User: A tyrosine on the binder's second helix stands out in this modelled site: its ring lies among the target's side chains while its hydroxyl end takes part in hydrogen bonding. The target is the kinetochore protein SPC25 from *Cyberlindnera fabianii*, and the binder is a small two-helix protein. What makes a design better here?
Target sequence: MSDVQTFDPEVEERLEKVTEKFNQFIARQKTEIIKAKENYTAKDLVKQLKDSALREQELQSQLEREINDANSSESRLSELRLKEKQLADERVSLEKQVSELKDKVEERRKELSKLKENQQRQGELDLPETMVYEQLLGFRIDGIQQDRLRLVFINIDPQDTKKEYSLDLDVSEHFYKILDVSPSLPQRDVDTALTQLNESRDLTHFLKTIRTLFKGL
Starting binder sequence: GRAARRRREEQRRIYVRLLEFMIRALEDFLANVDRDGLDPRSDDGRFGILLMSYFVVDAQVVARRIRELES

This is the structural model for those sequences.
Amino acid sequence: MSDVQTFDPEVEERLEKVTEKFNQFIARQKTEIIKAKENYTAKDLVKQLKDSALREQELQSQLEREINDANSSESRLSELRLKEKQLADERVSLEKQVSELKDKVEERRKELSKLKENQQRQGELDLPETMVYEQLLGFRIDGIQQDRLRLVFINIDPQDTKKEYSLDLDVSEHFYKILDVSPSLPQRDVDTALTQLNESRDLTHFLKTIRTLFKGL
Amino acid sequence: GRAARRRREEQRRIYVRLLEFMIRALEDFLANVDRDGLDPRSDDGRFGILLMSYFVVDAQVVARRIRELES
Repeated sequence: MSDVQTFDPEVEERLEKVTEKFNQFIARQKTEIIKAKENYTAKDLVKQLKDSALREQELQSQLEREINDANSSESRLSELRLKEKQLADERVSLEKQVSELKDKVEERRKELSKLKENQQRQGELDLPETMVYEQLLGFRIDGIQQDRLRLVFINIDPQDTKKEYSLDLDVSEHFYKILDVSPSLPQRDVDTALTQLNESRDLTHFLKTIRTLFKGL
Repeated sequence: GRAARRRREEQRRIYVRLLEFMIRALEDFLANVDRDGLDPRSDDGRFGILLMSYFVVDAQVVARRIRELES
């Protein structure tokens, strides 16, 4: 990086590309959550369909046994035919509900696509949204020097939720190094967490591990 | 002056590395999801999605600050 002084268009292109990929992933997850809500309702309805179908099968076996065992009266046959008709009507009604849910799922997919477009536009303007995420996560990142990032955790001490716990990362090379931890943590635990981060590239797990270590103080 | 320009340039370089870190974290997350999957209902999945959502928003803020420092 010896020559470039300014914001590299390649970095901006990478940000735009990865943002688009992440937003597509979120839209798929929202669709899967909407599908899982409607698949939860549709899975609840599909489960109700399965439970109702199993029950219908049991009743048909019961009907067949009664017919087979039957020297029974004509009123018993009429009752069983009525039950069979009621179960058939219930099945048709449930199939209609499943079809209607499939239509609602597709409509929600279209709405999710529109929300993705709005989210991209709002992301450029929402500085206060960053603060909301930092509060929800209990975490932020500060750049304090070139190649040195400070990971700051709050909400660690329930008696002082604003007390800051920090870890400094050296990001100059592909493998991260830890430059400082405040307050101090057992070095073995820190080294283990760092090794796992560098092997897996799983920052999410690393941050949860570090938060747990800070809570153990 | 010249000291102010030097301070802006140093701050810009700090922000560029922060931005690159967040972009790399997003790329790694998506690669891990592609390889290993993600359960968005699990605690780990929800935390990961929330963290990456933060990085998307914060990266856009940092990118704007870099552009402001370039002028």

Advisor: That tyrosine is the binder's Tyr54, set against target residues Tyr133, Glu134, Leu137 and Phe139. Both the structures and the verdicts are computed: they say how good an interface looks to prediction, and no experiment backs them. Each step is compared with the baseline, the best design so far.

User: Take the first step, p.Arg12Pro/p.Phe29Tyr on helix 1 with p.Val57Phe on helix 2. What happens?

Advisor: Predicted binding is unchanged, so the starting design remains the baseline. Arg12 loses its hydrogen bonds to the backbone of target Gln5 and Thr6, and residue 29 leaves target Phe25 for a faint touch on Thr204. Phe57 keeps Val57's neighbors, Glu129, Thr130 and Tyr133. The pose also shifts, but a larger hydrophobic group seems tolerable at 57.

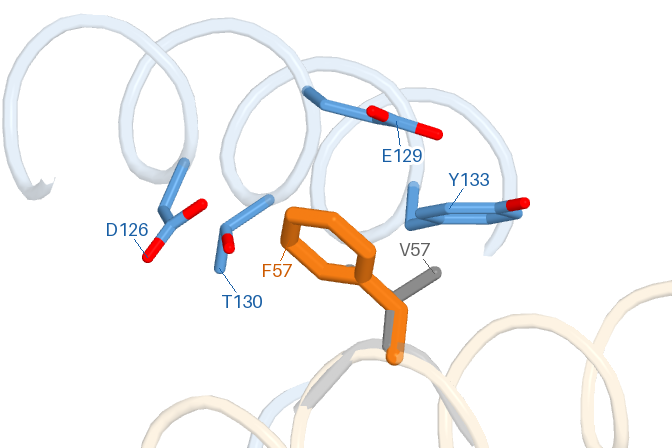
Close-up of p.Val57Phe near target residues Asp126, Glu129, Thr130 and Tyr133, with the old side chain gray, the new one orange and the target's residues blue. The close-ups each come from a single predicted structure, whose polar contacts are dashed; some don't hold up in repeat predictions, and the text doesn't count them.

User: And p.Ile66Phe, near the end of helix 2?

Advisor: It leaves predicted binding unchanged, and the baseline stands. Ile66 sits against target Phe7; Phe66 rests on Leu115 instead. One hydrophobic contact replaces another, which may be why little changes.

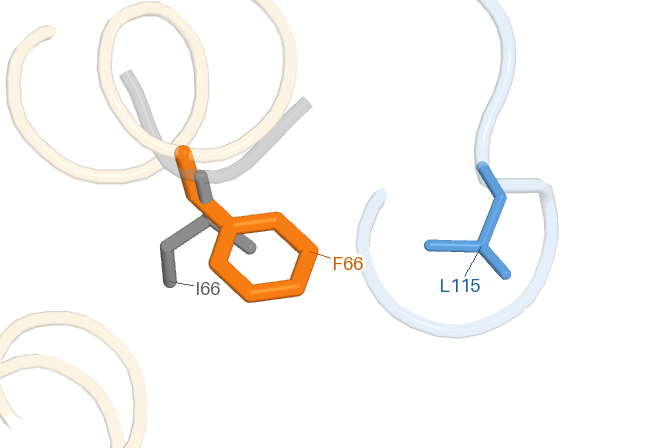
Close-up of p.Ile66Phe with target residue Leu115.

User: The next step is p.Arg13Trp/p.Arg41Met/p.Phe55Tyr, covering helix 1, the loop and helix 2.

Advisor: Predicted binding is greatly reduced, and the baseline is kept. Before the change, Arg13 lies along target Gln146, Arg41 only grazes Ala36, and Phe55 fills in against Leu203. The variant's pose is too uncertain to read new contacts from. Tyr55 would bring a polar hydroxyl toward a hydrophobic neighbor, a possible cost, but the three replacements can't be separated.

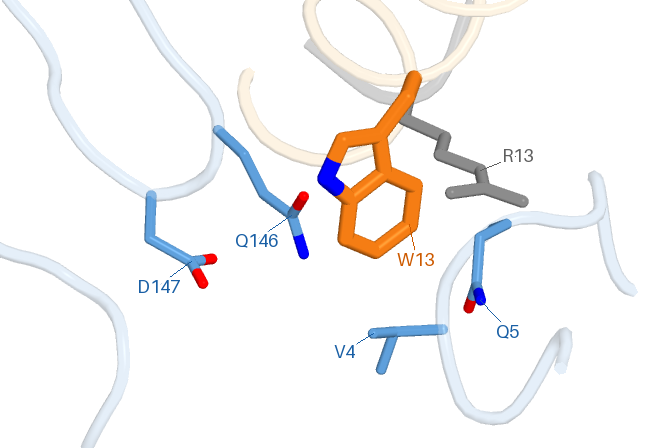
Close-up of p.Arg13Trp with target residues Val4, Gln5, Gln146 and Asp147.

User: What about p.Glu20Asp on helix 1 with p.Leu51Asp on helix 2?

Advisor: A large reduction in predicted binding; the baseline doesn't move. Leu51 is surrounded by target Leu137, Phe139 and Leu207, whereas Glu20 has only a slight contact with Val11. No reliable pose emerges for the variant. A charged aspartate suits that greasy pocket poorly, so Leu51 is the likelier culprit, though the pair is untested singly.

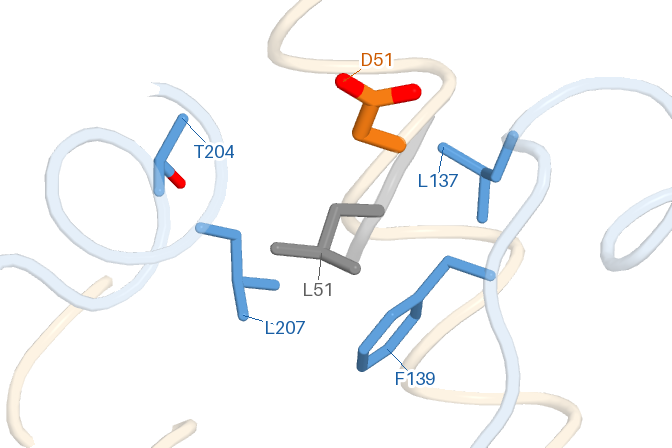
Close-up of p.Leu51Asp with target residues Leu137, Phe139, Thr204 and Leu207.

User: Then p.Arg24His on helix 1, together with p.Val57Glu on helix 2?

Advisor: Predicted binding is reduced, and the baseline holds. Arg24 hydrogen-bonds to target His174 but also sits near the like charge of Arg201. Val57 borders Glu129, Thr130 and Tyr133, so a glutamate there may be repelled by Glu129. Again the new pose is unclear, and the two effects stay entangled.

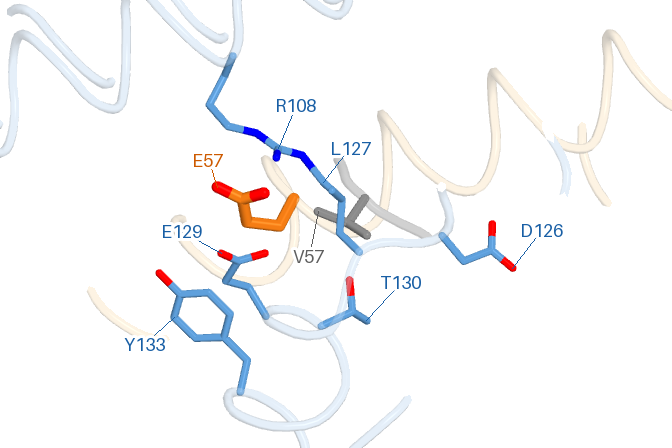
Close-up of p.Val57Glu with target residues Arg108, Asp126, Leu127, Glu129, Thr130 and Tyr133.

User: Does p.Ile23Leu, a single replacement on helix 1, matter?

Advisor: Yes: predicted binding is improved, and this variant becomes the baseline. The contacts don't explain it. Ile23 touches target Arg14 and Leu15, while Leu23 has no lasting contact with the target at all.

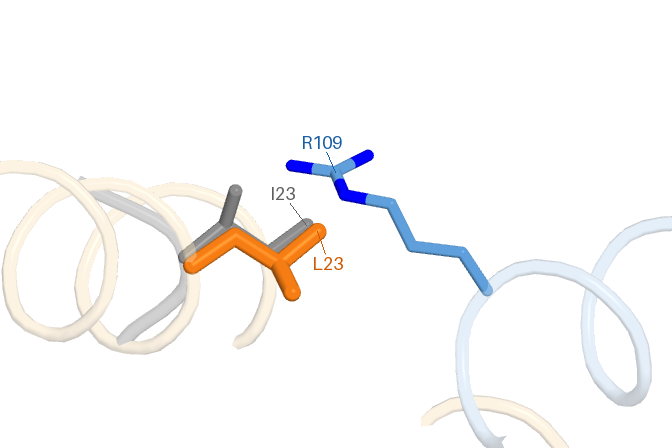
Close-up of p.Ile23Leu with target residue Arg109.

User: Now p.Leu18Ile on helix 1, with p.Val56Arg/p.Asp58Met on helix 2.

Advisor: Predicted binding is greatly improved, and the triple variant is the new baseline. Residue 18 trades target Ile141 for Gly143 while keeping Leu149. Residue 56 has no steady partner before or after. Asp58 lies close to Glu134, a like charge; Met58 instead rests on Thr130. Removing that repulsion plausibly helps, but the pose shifts and no replacement is tested alone.

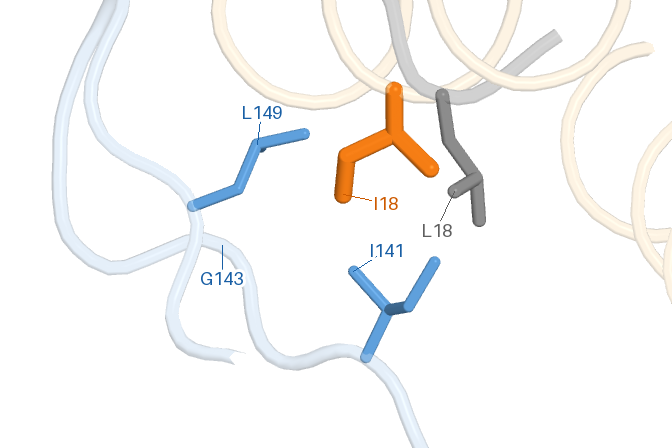
Close-up of p.Leu18Ile with target residues Ile141, Gly143 and Leu149.

User: Staying on helix 1, how does p.Ile14Val/p.Phe29Val/p.Asn32Ile fare?

Advisor: Predicted binding is reduced, so the baseline is retained. Val14 keeps Gly143 and Gln145 and adds Gln146; Val29 still only brushes Thr204. Asn32, however, gives up a hydrogen bond to the backbone of target Ser200, and Ile32 lies against Asp202, a poor match for a greasy side chain. Phe21 also loses Ile141 and Leu169. The loss of polarity at 32 may contribute, but the trio moves together.

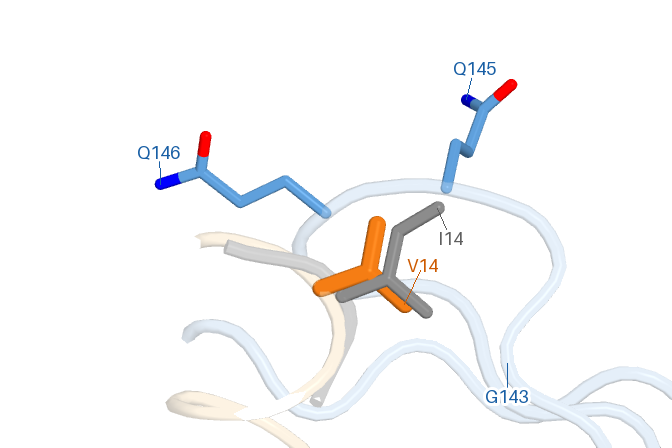
Close-up of p.Ile14Val with target residues Gly143, Gln145 and Gln146.

User: What does p.Ile18Leu on helix 1 do alongside p.Ala59Met on helix 2?

Advisor: It improves predicted binding and sets a new baseline, with residue 18 back to its starting leucine. Leu18 regains target Ile141 and keeps Leu149, while residue 59 has no steady target contact either way. Tyr54 gains Arg140 and Ile141, including a hydrogen bond to the backbone of Ile141. Leucine's shape may suit this spot better than isoleucine's, though Met59 could share the credit.

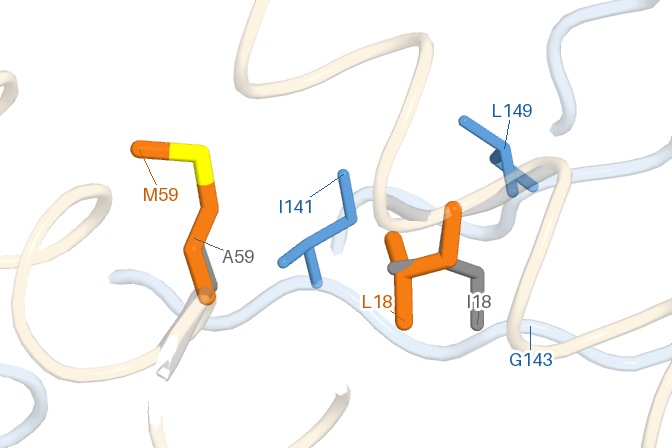
Close-up of p.Ile18Leu/p.Ala59Met with target residues Ile141, Gly143 and Leu149.

User: And p.Asp28Glu, also on helix 1?

Advisor: Unchanged predicted binding, unchanged baseline. Asp28 lies against target Arg201; Glu28 does too, and forms a salt bridge with it. Both are acids facing a basic residue, which fits the neutral result.

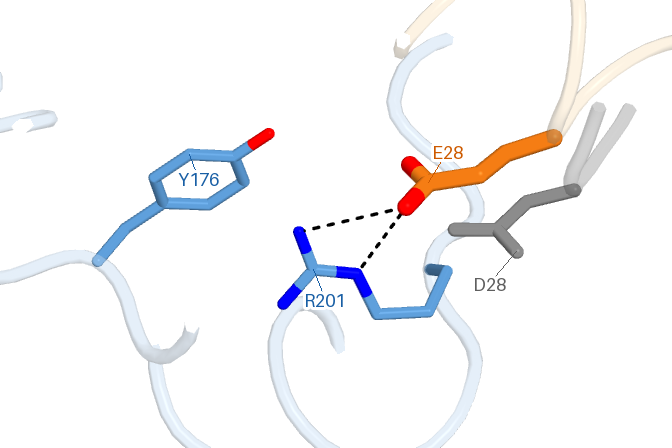
Close-up of p.Asp28Glu with target residues Tyr176 and Arg201.

User: On helix 2, is p.Phe47Tyr any different?

Advisor: Predicted binding is no different, and the baseline remains. Phe47 contacts target Leu137, Thr204, Leu207 and Lys208; Tyr47 keeps all but Leu207. Retaining an aromatic ring probably preserves most of what matters.

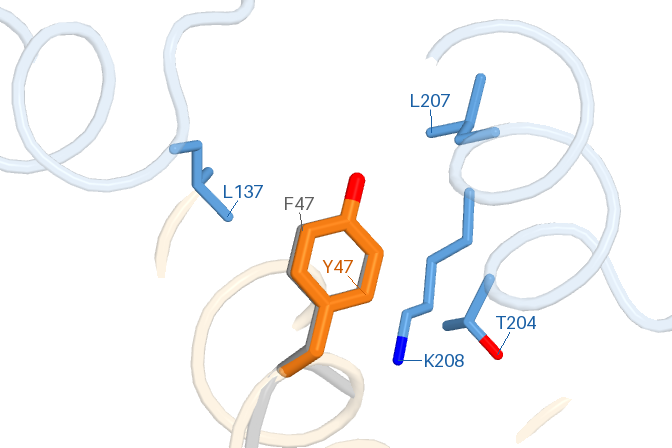
Close-up of p.Phe47Tyr with target residues Leu137, Thr204, Leu207 and Lys208.

User: One turn along the same helix, p.Leu50Val?

Advisor: That also leaves predicted binding unchanged and isn't carried forward. Although the pose shifts, Val50 holds the same neighbors as Leu50: target Tyr133, Leu136 and Leu137. A smaller hydrophobic side chain appears sufficient.

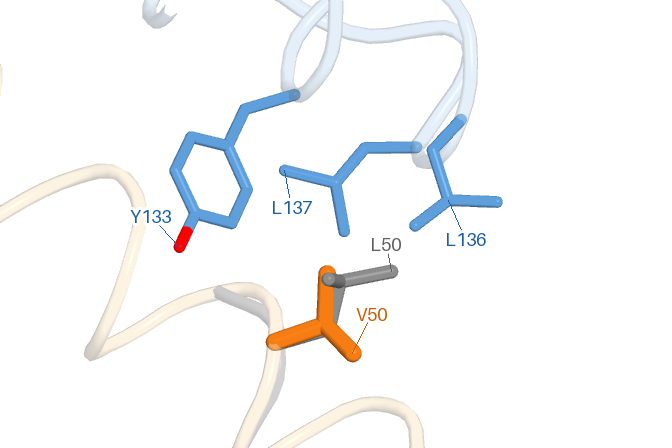
Close-up of p.Leu50Val with target residues Tyr133, Leu136 and Leu137.

User: What follows from p.Arg13Ala/p.Arg35Thr on helix 1?

Advisor: Predicted binding is greatly reduced; the baseline persists. Ala13 no longer reaches target Gln146, and Thr35 loses a slight touch on Ser200. The pose shifts, with Ile14 leaving Gly143 and Gln145 and Arg17 no longer lying against Asp147. Alanine is probably too short to replace Arg13's contact, but Arg35 changes as well.

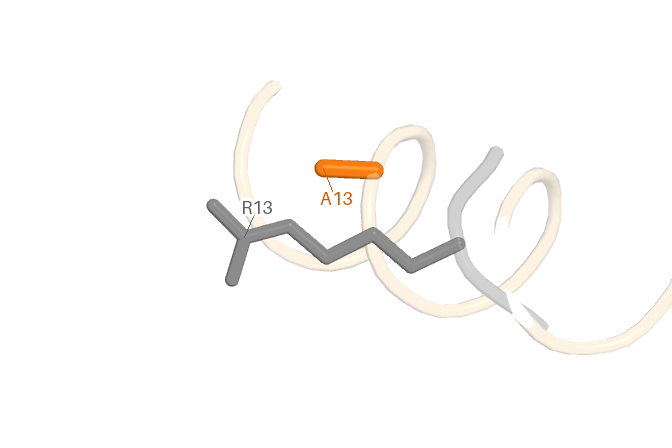
Close-up of p.Arg13Ala, where no target residue is close enough to be drawn.

User: Try p.Arg13Lys on helix 1 with p.Phe55Val/p.Met58Ile on helix 2.

Advisor: Predicted binding is reduced, though less severely than in the previous step, and the baseline stays. Lys13 still lies along target Gln146, and Ile58 keeps Thr130. Val55 loses Leu203, perhaps because it is too small. Leu18 and Phe21 also lose Ile141 as the pose shifts, so the blame can't be assigned cleanly.

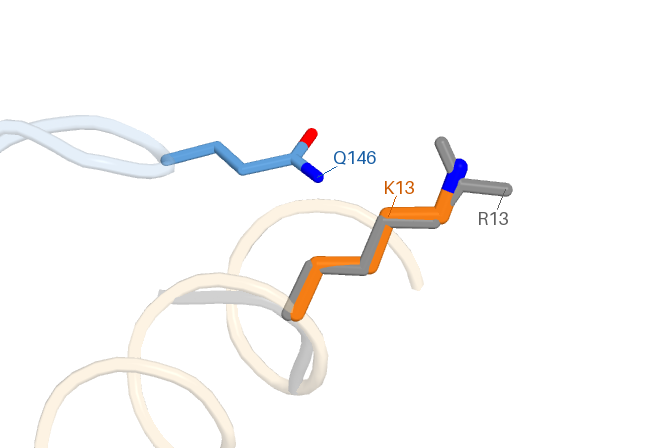
Close-up of p.Arg13Lys with target residue Gln146.

User: Next comes p.Asn32Asp on helix 1, plus p.Leu50Met/p.Tyr54Leu on helix 2.

Advisor: A large reduction in predicted binding, with no change of baseline. Met50 keeps Leu50's contacts. Asp32 loses the hydrogen bond to the backbone of target Arg201 and ends up near the like charge of Asp202. Leu54 still meets Tyr133, Glu134 and Leu137, but loses Phe139, Arg140, Ile141 and both hydrogen bonds, to Glu134 and to the backbone of Ile141. Leucine can't hydrogen-bond through its side chain, a likely part of the cost.

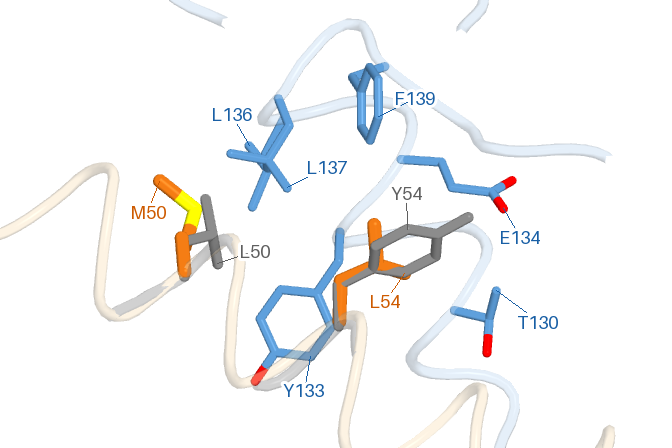
Close-up of p.Tyr54Leu/p.Leu50Met with target residues Thr130, Tyr133, Glu134, Leu136, Leu137 and Phe139.

User: Would an aromatic do at 54? The step is p.Asp28Gln/p.Asn32Arg/p.Tyr54Trp.

Advisor: Predicted binding is greatly reduced here too, and the baseline is kept. Trp54 retains every one of Tyr54's packing neighbors but neither hydrogen bond. Gln28 stays beside target Arg201, and Arg32 keeps its backbone hydrogen bond there while adding a salt bridge with Asp202. The missing hydrogen bonds at 54 are a reasonable suspect, not an isolated cause, since the pose shifts too.

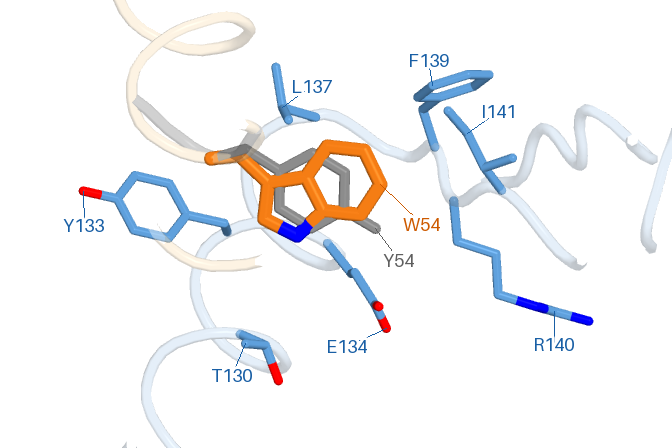
Close-up of p.Tyr54Trp with target residues Thr130, Tyr133, Glu134, Leu137, Phe139, Arg140 and Ile141.

User: And p.Phe47Met/p.Tyr54His, both on helix 2?

Advisor: Once more predicted binding falls by a large margin, and the baseline survives. Met47 keeps target Thr204 and Lys208 but loses Leu137 and Leu207. His54 keeps only Tyr133 and Leu137, without either hydrogen bond. The smaller histidine ring may not fill tyrosine's place, but Met47 clouds the reading.

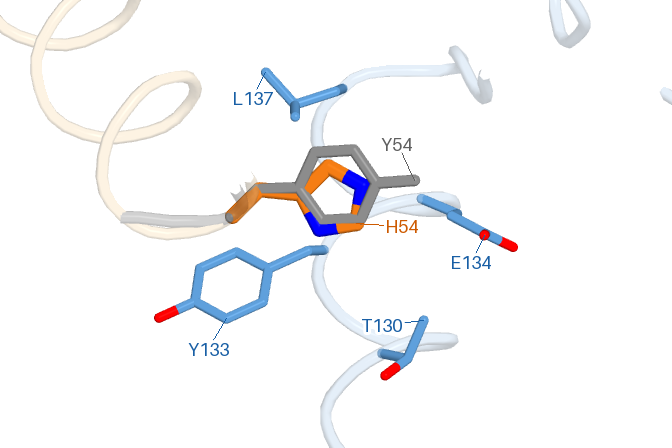
Close-up of p.Tyr54His with target residues Thr130, Tyr133, Glu134 and Leu137.

User: How about p.Asp34Ala on helix 1 with p.Gly48Ala/p.Met58Tyr on helix 2?

Advisor: Predicted binding is unchanged, and the baseline stays put. Ala34 gives up a salt bridge with target Arg91. Ala48 gains Thr204, and Tyr58 keeps Thr130 while adding a hydrogen bond to the backbone of Ile141. Gains may offset the lost charge pair, but the step can't show that directly.

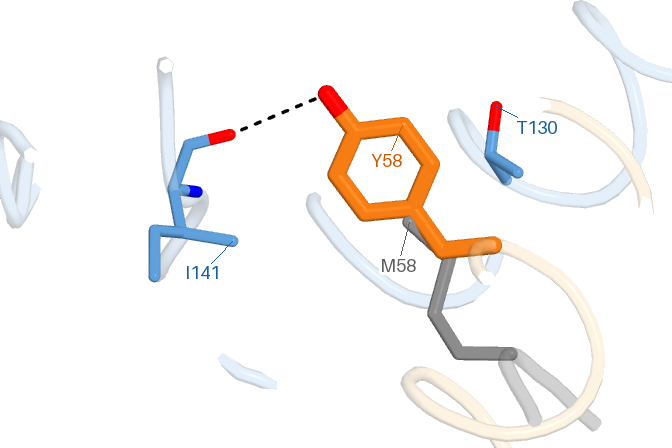
Close-up of p.Met58Tyr with target residues Thr130 and Ile141.

User: So which design ends up best?

Advisor: The baseline set by p.Ile18Leu/p.Ala59Met. Relative to the start it carries p.Ile23Leu/p.Val56Arg/p.Asp58Met/p.Ala59Met, and its predicted binding is greatly improved, with a confidently modelled interface.
Final binder sequence: GRAARRRREEQRRIYVRLLEFMLRALEDFLANVDRDGLDPRSDDGRFGILLMSYFRVMMQVVARRIRELES

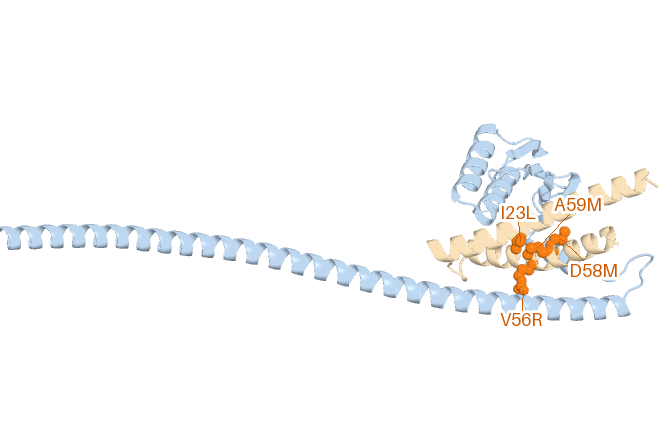
The whole final complex, with the target pale blue, the binder pale orange, and the side chains that differ from the start shown as orange spheres.

User: What, then, does this target want from a binder?

Advisor: The predictions favor a hydrophobic face on helix 2 with one well-placed polar group. Position 47 suits an aromatic ring, 50 accepts leucine or valine, and 51 sits in a greasy pocket where an acid looks unwise. Position 54 favors tyrosine, which combines ring contacts with hydrogen bonds to target Glu134 and the Ile141 backbone; leucine, tryptophan and histidine all accompany large predicted losses, though never alone. Phenylalanine at 55 meets Leu203, and both its replacements appear in weaker combinations.

Near target Glu129 and Glu134, acids are best avoided: 57 tolerates valine or phenylalanine, and 58 favors an uncharged side chain such as methionine.

On helix 1, leucine at 18 and phenylalanine at 21 cover Ile141 and Leu149, though 21 is never varied. Position 13 favors arginine beside Gln146, with its replacements seen only in weaker combinations. An acid at 28 suits Arg201, and asparagine at 32 hydrogen-bonds to the nearby backbone; isoleucine, aspartate and arginine there all come with predicted losses, again in company. Leucine at 23 helps by itself, for reasons the contacts don't reveal.